The target is peroxiredoxin from an unclassified Thiohalobacter.

Target sequence: MAEKLIIVLANSDPAYPLEVIPPLVQANVASAMSYEVEVILSGRCACLATADVAARLSLDSDPPRTALDLIREAVDNGARFKLCAPLGKAPEGELIAEIGETIGAVYVISEAMNEDTVVFTY

Starting minibinder sequence: HSLSAKSAEGFIDVLVDLYKEGKFTDKAYFVIYNNDWLSNLMKDSDDPEIKSLYEIIKKRVEELSQ

The two are predicted to dock like this:
Amino acid sequence: MAEKLIIVLANSDPAYPLEVIPPLVQANVASAMSYEVEVILSGRCACLATADVAARLSLDSDPPRTALDLIREAVDNGARFKLCAPLGKAPEGELIAEIGETIGAVYVISEAMNEDTVVFTY
Amino acid sequence: HSLSAKSAEGFIDVLVDLYKEGKFTDKAYFVIYNNDWLSNLMKDSDDPEIKSLYEIIKKRVEELSQ
């Protein structure tokens, strides 16, 4: 059984909450089950590292919950959020406090090759 | 553009397996139940095993909330 889950959010379109919110839910559930969880925000999804974007994305729910709410809850459960934003592609605006580290693509490849690691890509 | 419903269905199948393996923590019951999108997909599923897991989760959350 894998001990670590890496979720790479890179190709999903943040204009469509159904492409972004479900991976964040997966991070929450996995963290709640005590797996080590990392979420890597990259590519199109790098903008989720800012409050303006993360706070505006929600599914129609009762009560409404945003991507930012889900990020905060996952971090409270032990998940780690990392930004993979190569030079010249960093998102505009203030990063949320939950982004613990900025990393390069070599980190992602190195971690993905570990035996105990499963990677979901979006 | 593809909808994440396919991703959710695959994830729910994993949840069924994890439940059978005894991997659910008390916190996991709350996280699943309190996510309306996920819990409603389970509740409304045509698969009786998934519907049964939803009822188990609901009952466990009620017990833990006392």
């Amino acid at each position: 059984m894998a001990e670590k889950l890496i979720i790479v959010l890179a190709n999903s379109d943040p204009a469509y909450p159904l492409e972004v919110i479900p991976p964040l839910v997966q991070a929450n559930v996995a963290s709640a089950m005590s797996y080590e969880v990392e979420v890597i925000l990259s590519g199109r999804c790098a903008c989720l590292a800012t409050a303006d974007v993360a706070a505006r994305l929600s599914l129609d729910s009762d009560p409404p919950r945003t991507a930012l709410d889900l990020i905060r809850e996952a971090v409270d459960n032990g998940a780690r959020f990392k930004l993979c934003a190569p030079l010249g592609k960093a998102p505009e605006g203030e990063l949320i406090a939950e982004i613990g580290e900025t990393i390069g693509a070599v980190y992602v490849i190195s971690e993905a090759m570990n035996e105990d690691t499963v990677v979901f890509t979006y | 553009h593809s909808l994440s419903a396919k991703s959710a269905e695959g994830f729910i199948d994993v949840l069924v397996d994890l439940y059978k393996e005894g991997k659910f923590t008390d916190k996991a019951y709350f996280v699943i139940y309190n996510n309306d999108w996920l819990s409603n997909l389970m509740k409304d599923s045509d698969d009786p095993e998934i519907k049964s897991l939803y009822e188990i989760i609901k009952k466990r959350v009620e017990e833990l909330s006392q």

All structures and outcomes described here are computed predictions, and none has been checked by experiment.

The first mutant is Ser4→Pro/Ser7→Thr. In the starting binder, Ser4 grazes target Leu18, and Ser7 grazes target Gln26 and Tyr122. The calculation finds little difference, so the starting design remains the current lead. Pro4 stays marginal, while Thr7 rests against target Tyr122 without evident benefit.

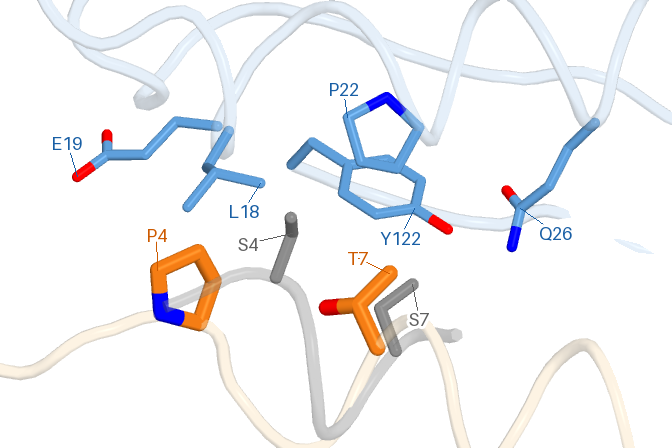
Ser4→Pro/Ser7→Thr near target Leu18, Gln26 and Tyr122, with old side chains in gray, new ones in orange and target residues in blue. Dashes in these pictures mark polar contacts in a single prediction; only those that persist from model to model count as bonds in the text.

Lys6→Gly/Asn35→Asp alters two loop residues: Lys6 has no stable partner, and Asn35 lies against target Val25. This mutant is favored and becomes the current lead. Asp35 keeps the Val25 contact and forms a salt bridge with target Arg65, Gly6 brushes target Tyr122, and binder Lys27 reaches target Asn77. The charge pair is the likeliest cause, although the mutations are not tested separately.

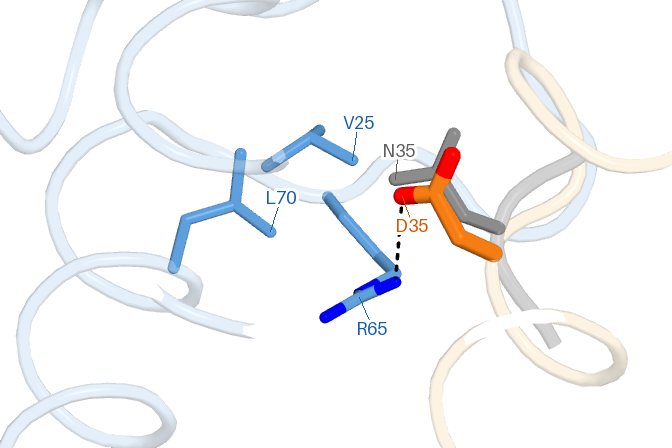
Asn35→Asp with target Val25, Arg65 and Leu70.

In Ser7→Thr/Val14→Leu/Lys23→Arg, the outgoing Ser7 skims target Gln26, Val14 makes no lasting contact, and Lys23 only just reaches target Met1, Met33 and Tyr35. The result is superior by the score, and all three mutations carry forward. Arg23 forms a salt bridge with target Glu3 and both hydrogen-bonds to and lies against target Tyr35. Leu14 grazes target Phe120, Thr7 stays peripheral, and binder Lys27 loses a hydrogen bond to target Asn77. Arginine's flat, charged guanidinium can engage an acid and a tyrosine together, which plausibly contributes.

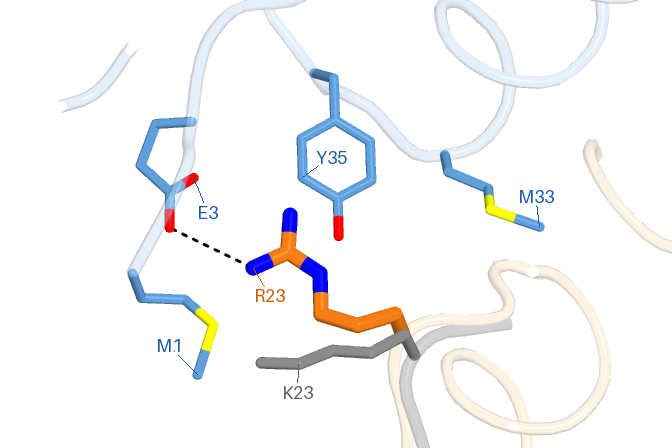
Lys23→Arg with target Met1, Glu3, Met33 and Tyr35.

Ser4→Pro/Thr7→Ser/Asp35→Tyr replaces a serine now clear of the target, a threonine grazing target Gln26, and the aspartate that engages target Val25 and Arg65. The calculation disfavors it. The new tyrosine contacts target Val25, Arg65 and Leu70, and binder Lys27 and Asn34 gain hydrogen bonds, but the salt bridge disappears and binder Leu38 leaves target Val25. Charge appears more useful than bulk at position 35.

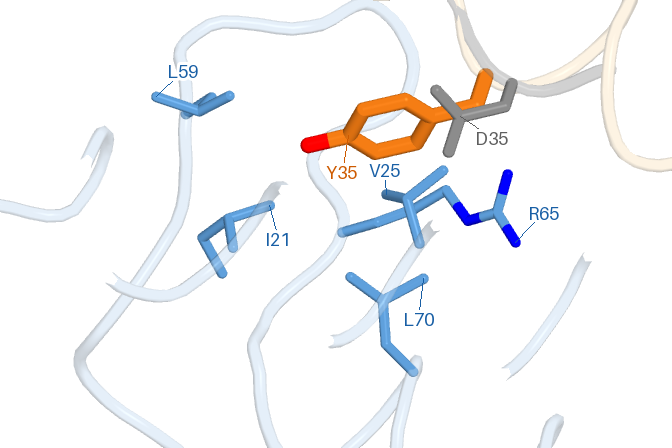
Asp35→Tyr with target Val25, Arg65 and Leu70.

Ile12→Pro/Asp17→Glu changes two residues of the first helix, neither in steady contact with the target. It is strongly favored and becomes the current lead. The new residues make no steady contact either, but binder Ala8 now meets target Pro22, Asp36 meets target Ser61, and Lys27 regains its hydrogen bond to target Asn77. Proline restricts the backbone and might adjust how the helix sits, but direct contacts do not explain the gain.

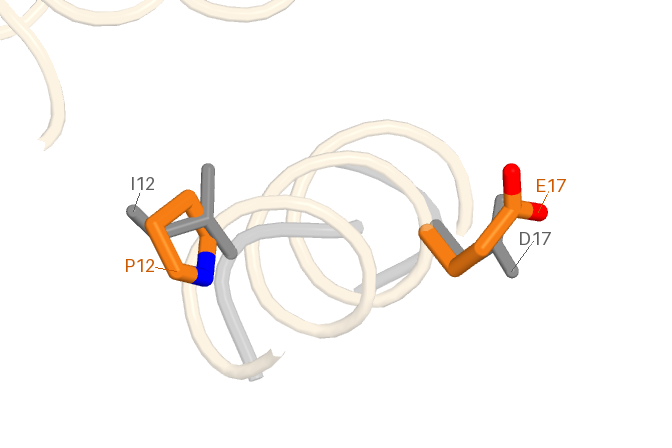
Ile12→Pro/Asp17→Glu, with no target residue near enough to draw.

Asp44→Asn/Asp46→Lys replaces two acids that lie off the interface. The score is essentially unchanged, and the current lead stands. Neither replacement engages the target, which probably explains why the shift in charge matters so little.

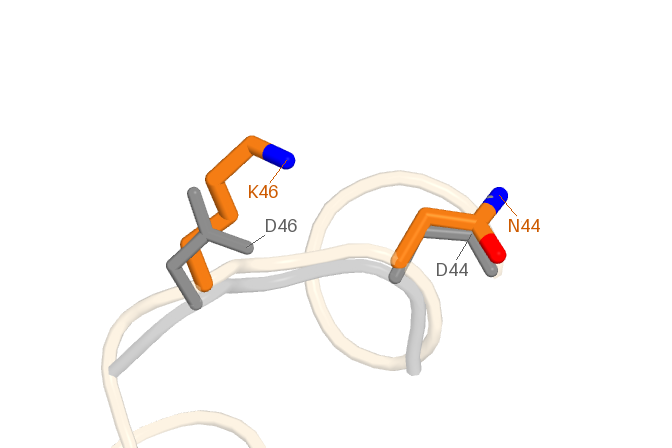
Asp44→Asn/Asp46→Lys, with no target residue within drawing range.

In Ser2→Ala/Leu15→Met, the original serine lightly touches target Val119, and the leucine lightly touches target Val29 and Met33. This mutant is inferior to the current lead. Both positions lose their faint contacts, and flexible methionine may also support the first helix less well than leucine.

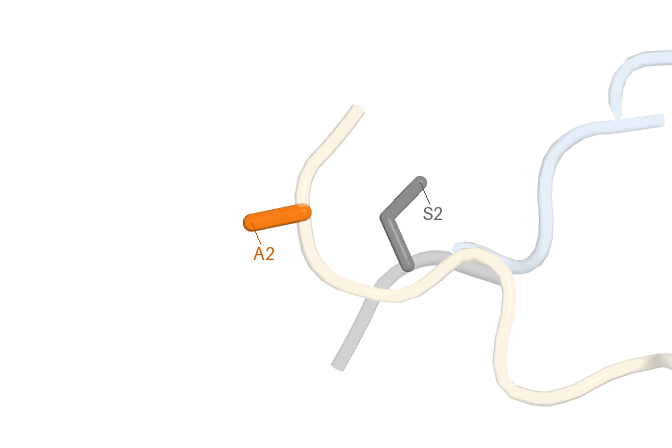
Ser2→Ala, with the old binder overlaid on the new pose and no target residue close enough to show.

Ser2→Pro/Ala8→Val/Pro48→Lys changes the same serine, an alanine resting on target Pro22, and a proline away from the interface. It comes out about level with the current lead and is not kept. Val8 preserves the Pro22 contact, Pro2 and Lys48 have no stable partners, and binder Leu18 loses target Tyr35. Ser2 thus seems replaceable, pointing tentatively to Leu15→Met as the previous mutant's liability.

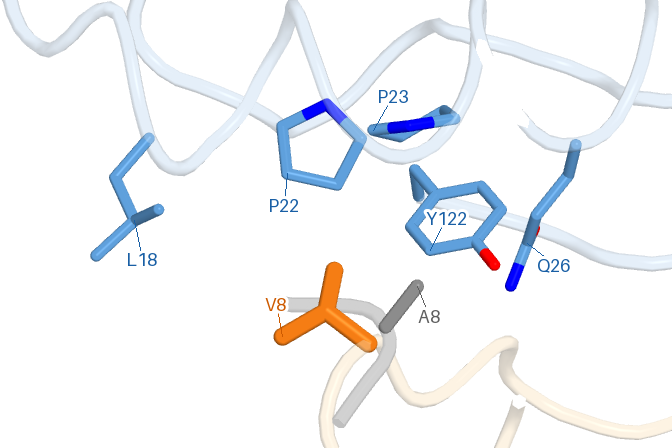
Ala8→Val with target Pro22, Pro23 and Gln26.

Leu3→Met/Leu38→Phe exchanges one leucine that grazes target Val119 and another that sits against target Val25. The calculation strongly disfavors the pair. Met3 makes no steady contact, while Phe38 retains Val25 and binder Trp37 trades that residue for target Leu18. The larger ring may displace the neighboring tryptophan, though its effect is not isolated.

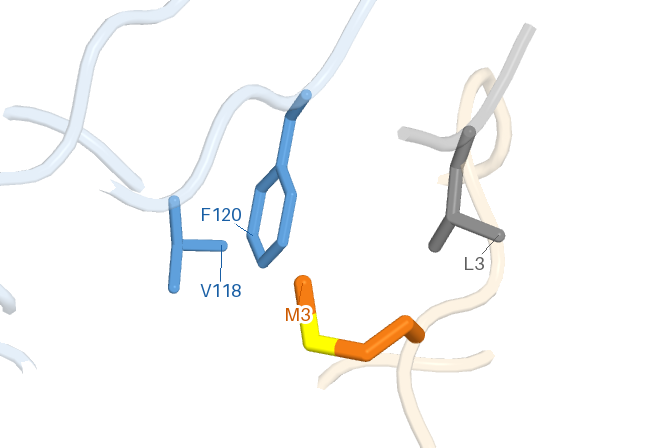
Leu3→Met near target Val118 and Phe120, with the old binder overlaid on the new pose.

Phe11→Gln/Ile32→Phe alters two residues that meet at target Val29, with Phe11 also covering target Gln26. The mutant is far inferior by the score. It cannot be placed reliably on the target, so no new contacts can be assigned. A polar amide in place of the ring, crowding at position 32, or both could disrupt this nonpolar cluster.

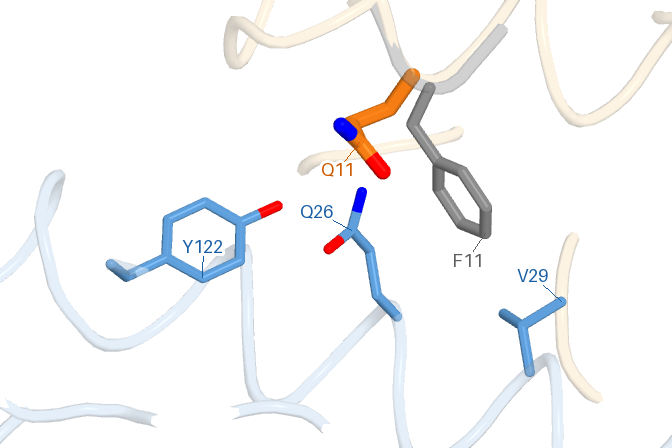
Phe11→Gln near target Gln26 and Val29, with the mutant overlaid on the earlier pose.

Leu18→Ala/Lys27→Leu replaces a leucine lying against target Met33 and Tyr35, and a lysine that contacts target Ala32 and hydrogen-bonds to target Asn77. It is heavily disfavored, and its modelled position is uncertain. Alanine offers much less nonpolar surface and a leucine side chain cannot form that hydrogen bond, so either loss could matter.

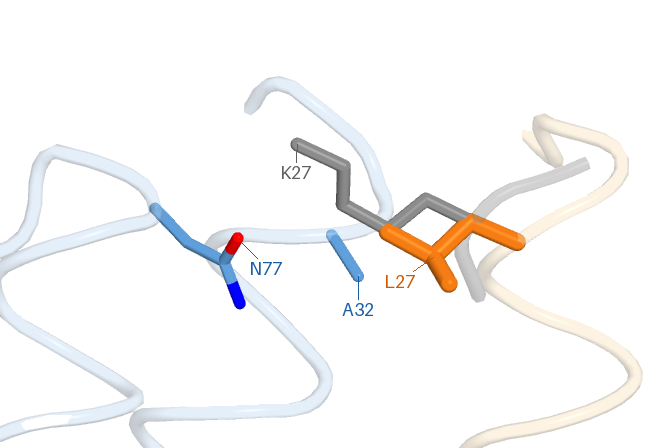
Lys27→Leu with target Ala32 and Asn77.

Leu3→Gly/Leu18→Phe varies the leucine skimming target Val119 and the one against target Met33 and Tyr35. The score places it below the current lead. Gly3 brushes the target strand from Val118 to Thr121, and Phe18 retains both partners. The contacts offer no clear explanation, although glycine may loosen the binder's strand or the ring may fit less well.

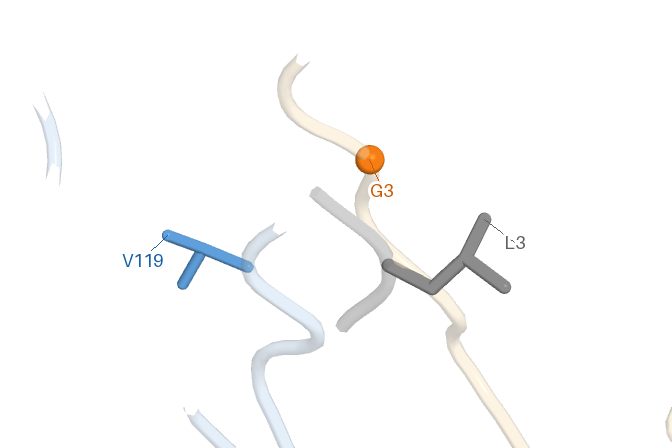
Leu3→Gly near target Val119, with the old binder overlaid on the new pose.

In Ala8→Trp/Leu18→Val, the outgoing residues contact target Pro22 and the target Met33–Tyr35 pair, respectively. This combination is inferior by a wide margin. Trp8 spans target Pro22 and Val25, while binder Trp37 loses Pro22 and Asp36 loses target Ser61. Val18 keeps only Met33, and binder Arg23 no longer hydrogen-bonds to target Tyr35. The tryptophans may compete for one surface, and valine seems too short to reach the tyrosine.

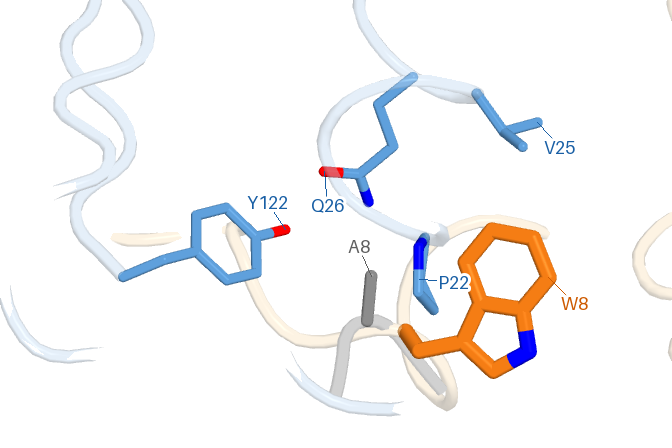
Ala8→Trp with target Pro22, Val25, Gln26 and Tyr122.

Phe11→Leu/Ala28→Arg changes the ring over target Gln26 and Val29 and the methyl group against target Ala32 and Met33. The calculation strongly disfavors it and yields no dependable arrangement of the complex. Arginine is probably too large and polar for this close approach, and leucine may cover less than phenylalanine.

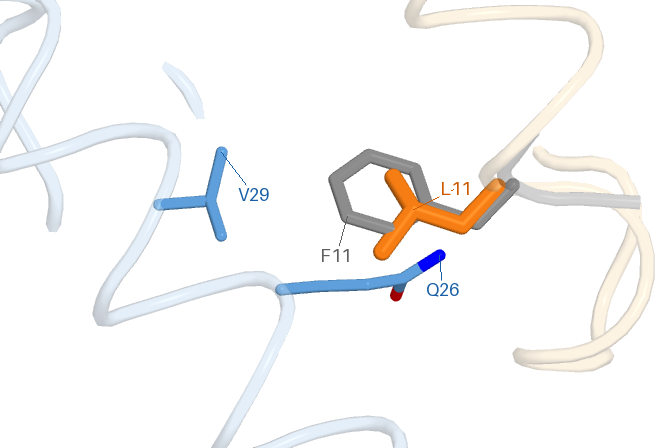
Phe11→Leu near target Gln26 and Val29, with the mutant overlaid on the earlier pose.

Leu18→Ile/Ala28→Val alters two residues that share target Met33, with Leu18 also reaching target Tyr35 and Ala28 also touching target Ala32. The mutant is far inferior to the current lead. Val28 keeps both partners, whereas Ile18 loses the tyrosine. Since both replacements are nonpolar, shape is the likely issue, and β-branched residues also tend to suit helices less well.

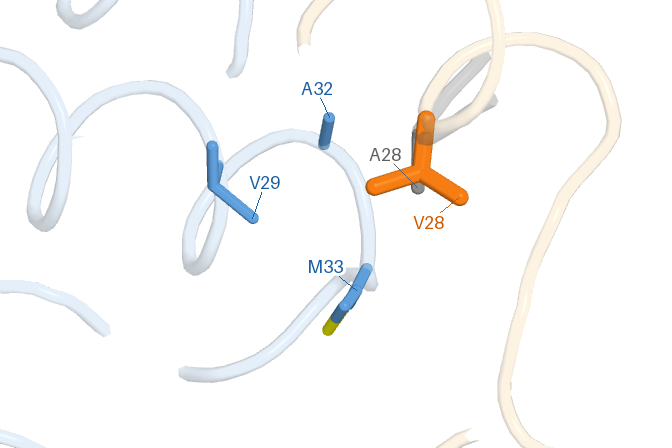
Ala28→Val with target Val29, Ala32 and Met33.

Leu3→Lys/Asp35→Glu replaces the leucine grazing target Val119 and the aspartate engaging target Val25 and Arg65. The calculation has no clear preference, so the current lead is retained. Glu35 keeps both interactions but approaches the like charge of target Glu73, and Lys3 has no steady partner. Binder Trp37 gains target Ile21, while binder Leu14, Val31 and Asp36 lose some packing. Either acid appears able to pair with Arg65.

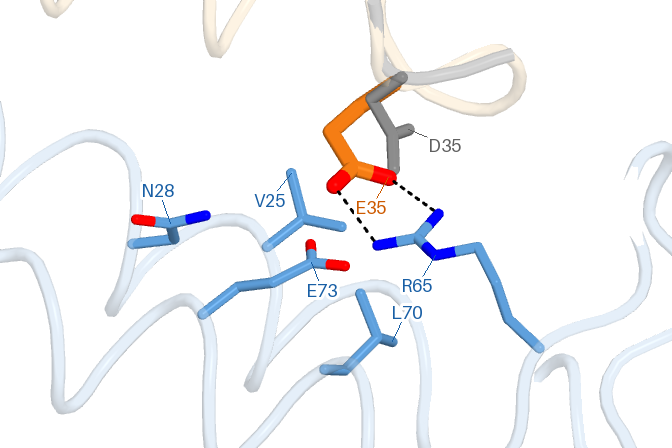
Asp35→Glu with target Val25, Arg65 and Glu73.

Arg23→Val/Ala28→Phe exchanges the arginine paired with target Glu3 and Tyr35 and the alanine against target Ala32 and Met33. It is strongly disfavored, with no trustworthy placement on the target. Valine cannot reproduce arginine's polar interactions, and phenylalanine probably overfills the space at position 28.

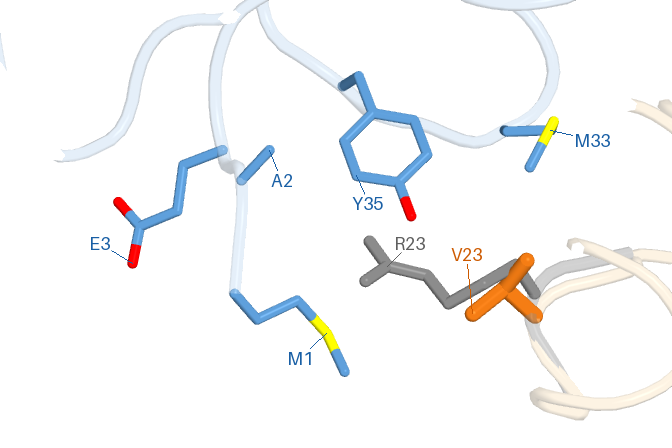
Arg23→Val with target Glu3, Met33 and Tyr35.

The best design overall is the lead established by Ile12→Pro/Asp17→Glu. It carries Lys6→Gly/Ser7→Thr/Ile12→Pro/Val14→Leu/Asp17→Glu/Lys23→Arg/Asn35→Asp, is far superior to the start by the score, and has a confidently predicted interface.

Final sequence: HSLSAGTAEGFPDLLVELYKEGRFTDKAYFVIYNDDWLSNLMKDSDDPEIKSLYEIIKKRVEELSQ

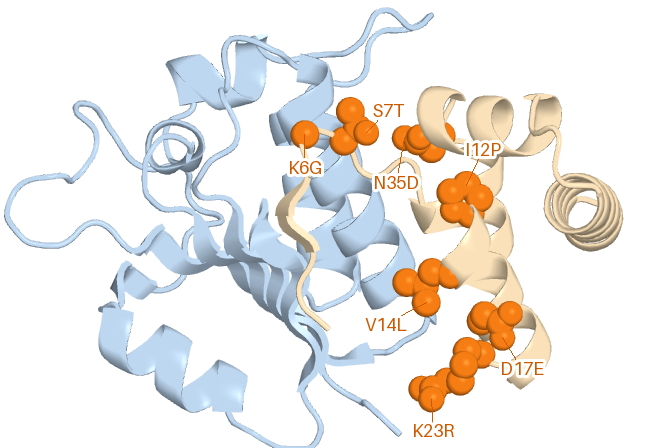
The final complex, with the target in pale blue, the binder in pale orange and side chains that differ from the start as orange spheres.

The predictions favor a binder that closely covers the target's helical surface from Pro22 to Met33 with nonpolar side chains. Binder Phe11, Val31 and Ile32 surround target Val29, Trp37 and Leu38 cover target Val25, and Leu18, Phe24 and Ala28 gather around target Met33. Leucine appears best suited to position 18 and alanine to position 28, while position 8 tolerates alanine or valine. Around this core, the calculation favors complementary polar groups: an acid at binder position 35 for target Arg65, arginine at 23 for target Glu3 and Tyr35, and lysine at 27 for target Asn77. Binder Pro12 and Glu17 are favored as a pair despite making no steady contact.

The predictions argue against enlarging binder Ala28, reshaping Leu18, replacing Phe11, placing aromatic rings at positions 8, 32 or 38, and removing either salt bridge. Because every mutant combines mutations, these preferences for individual positions remain inferences.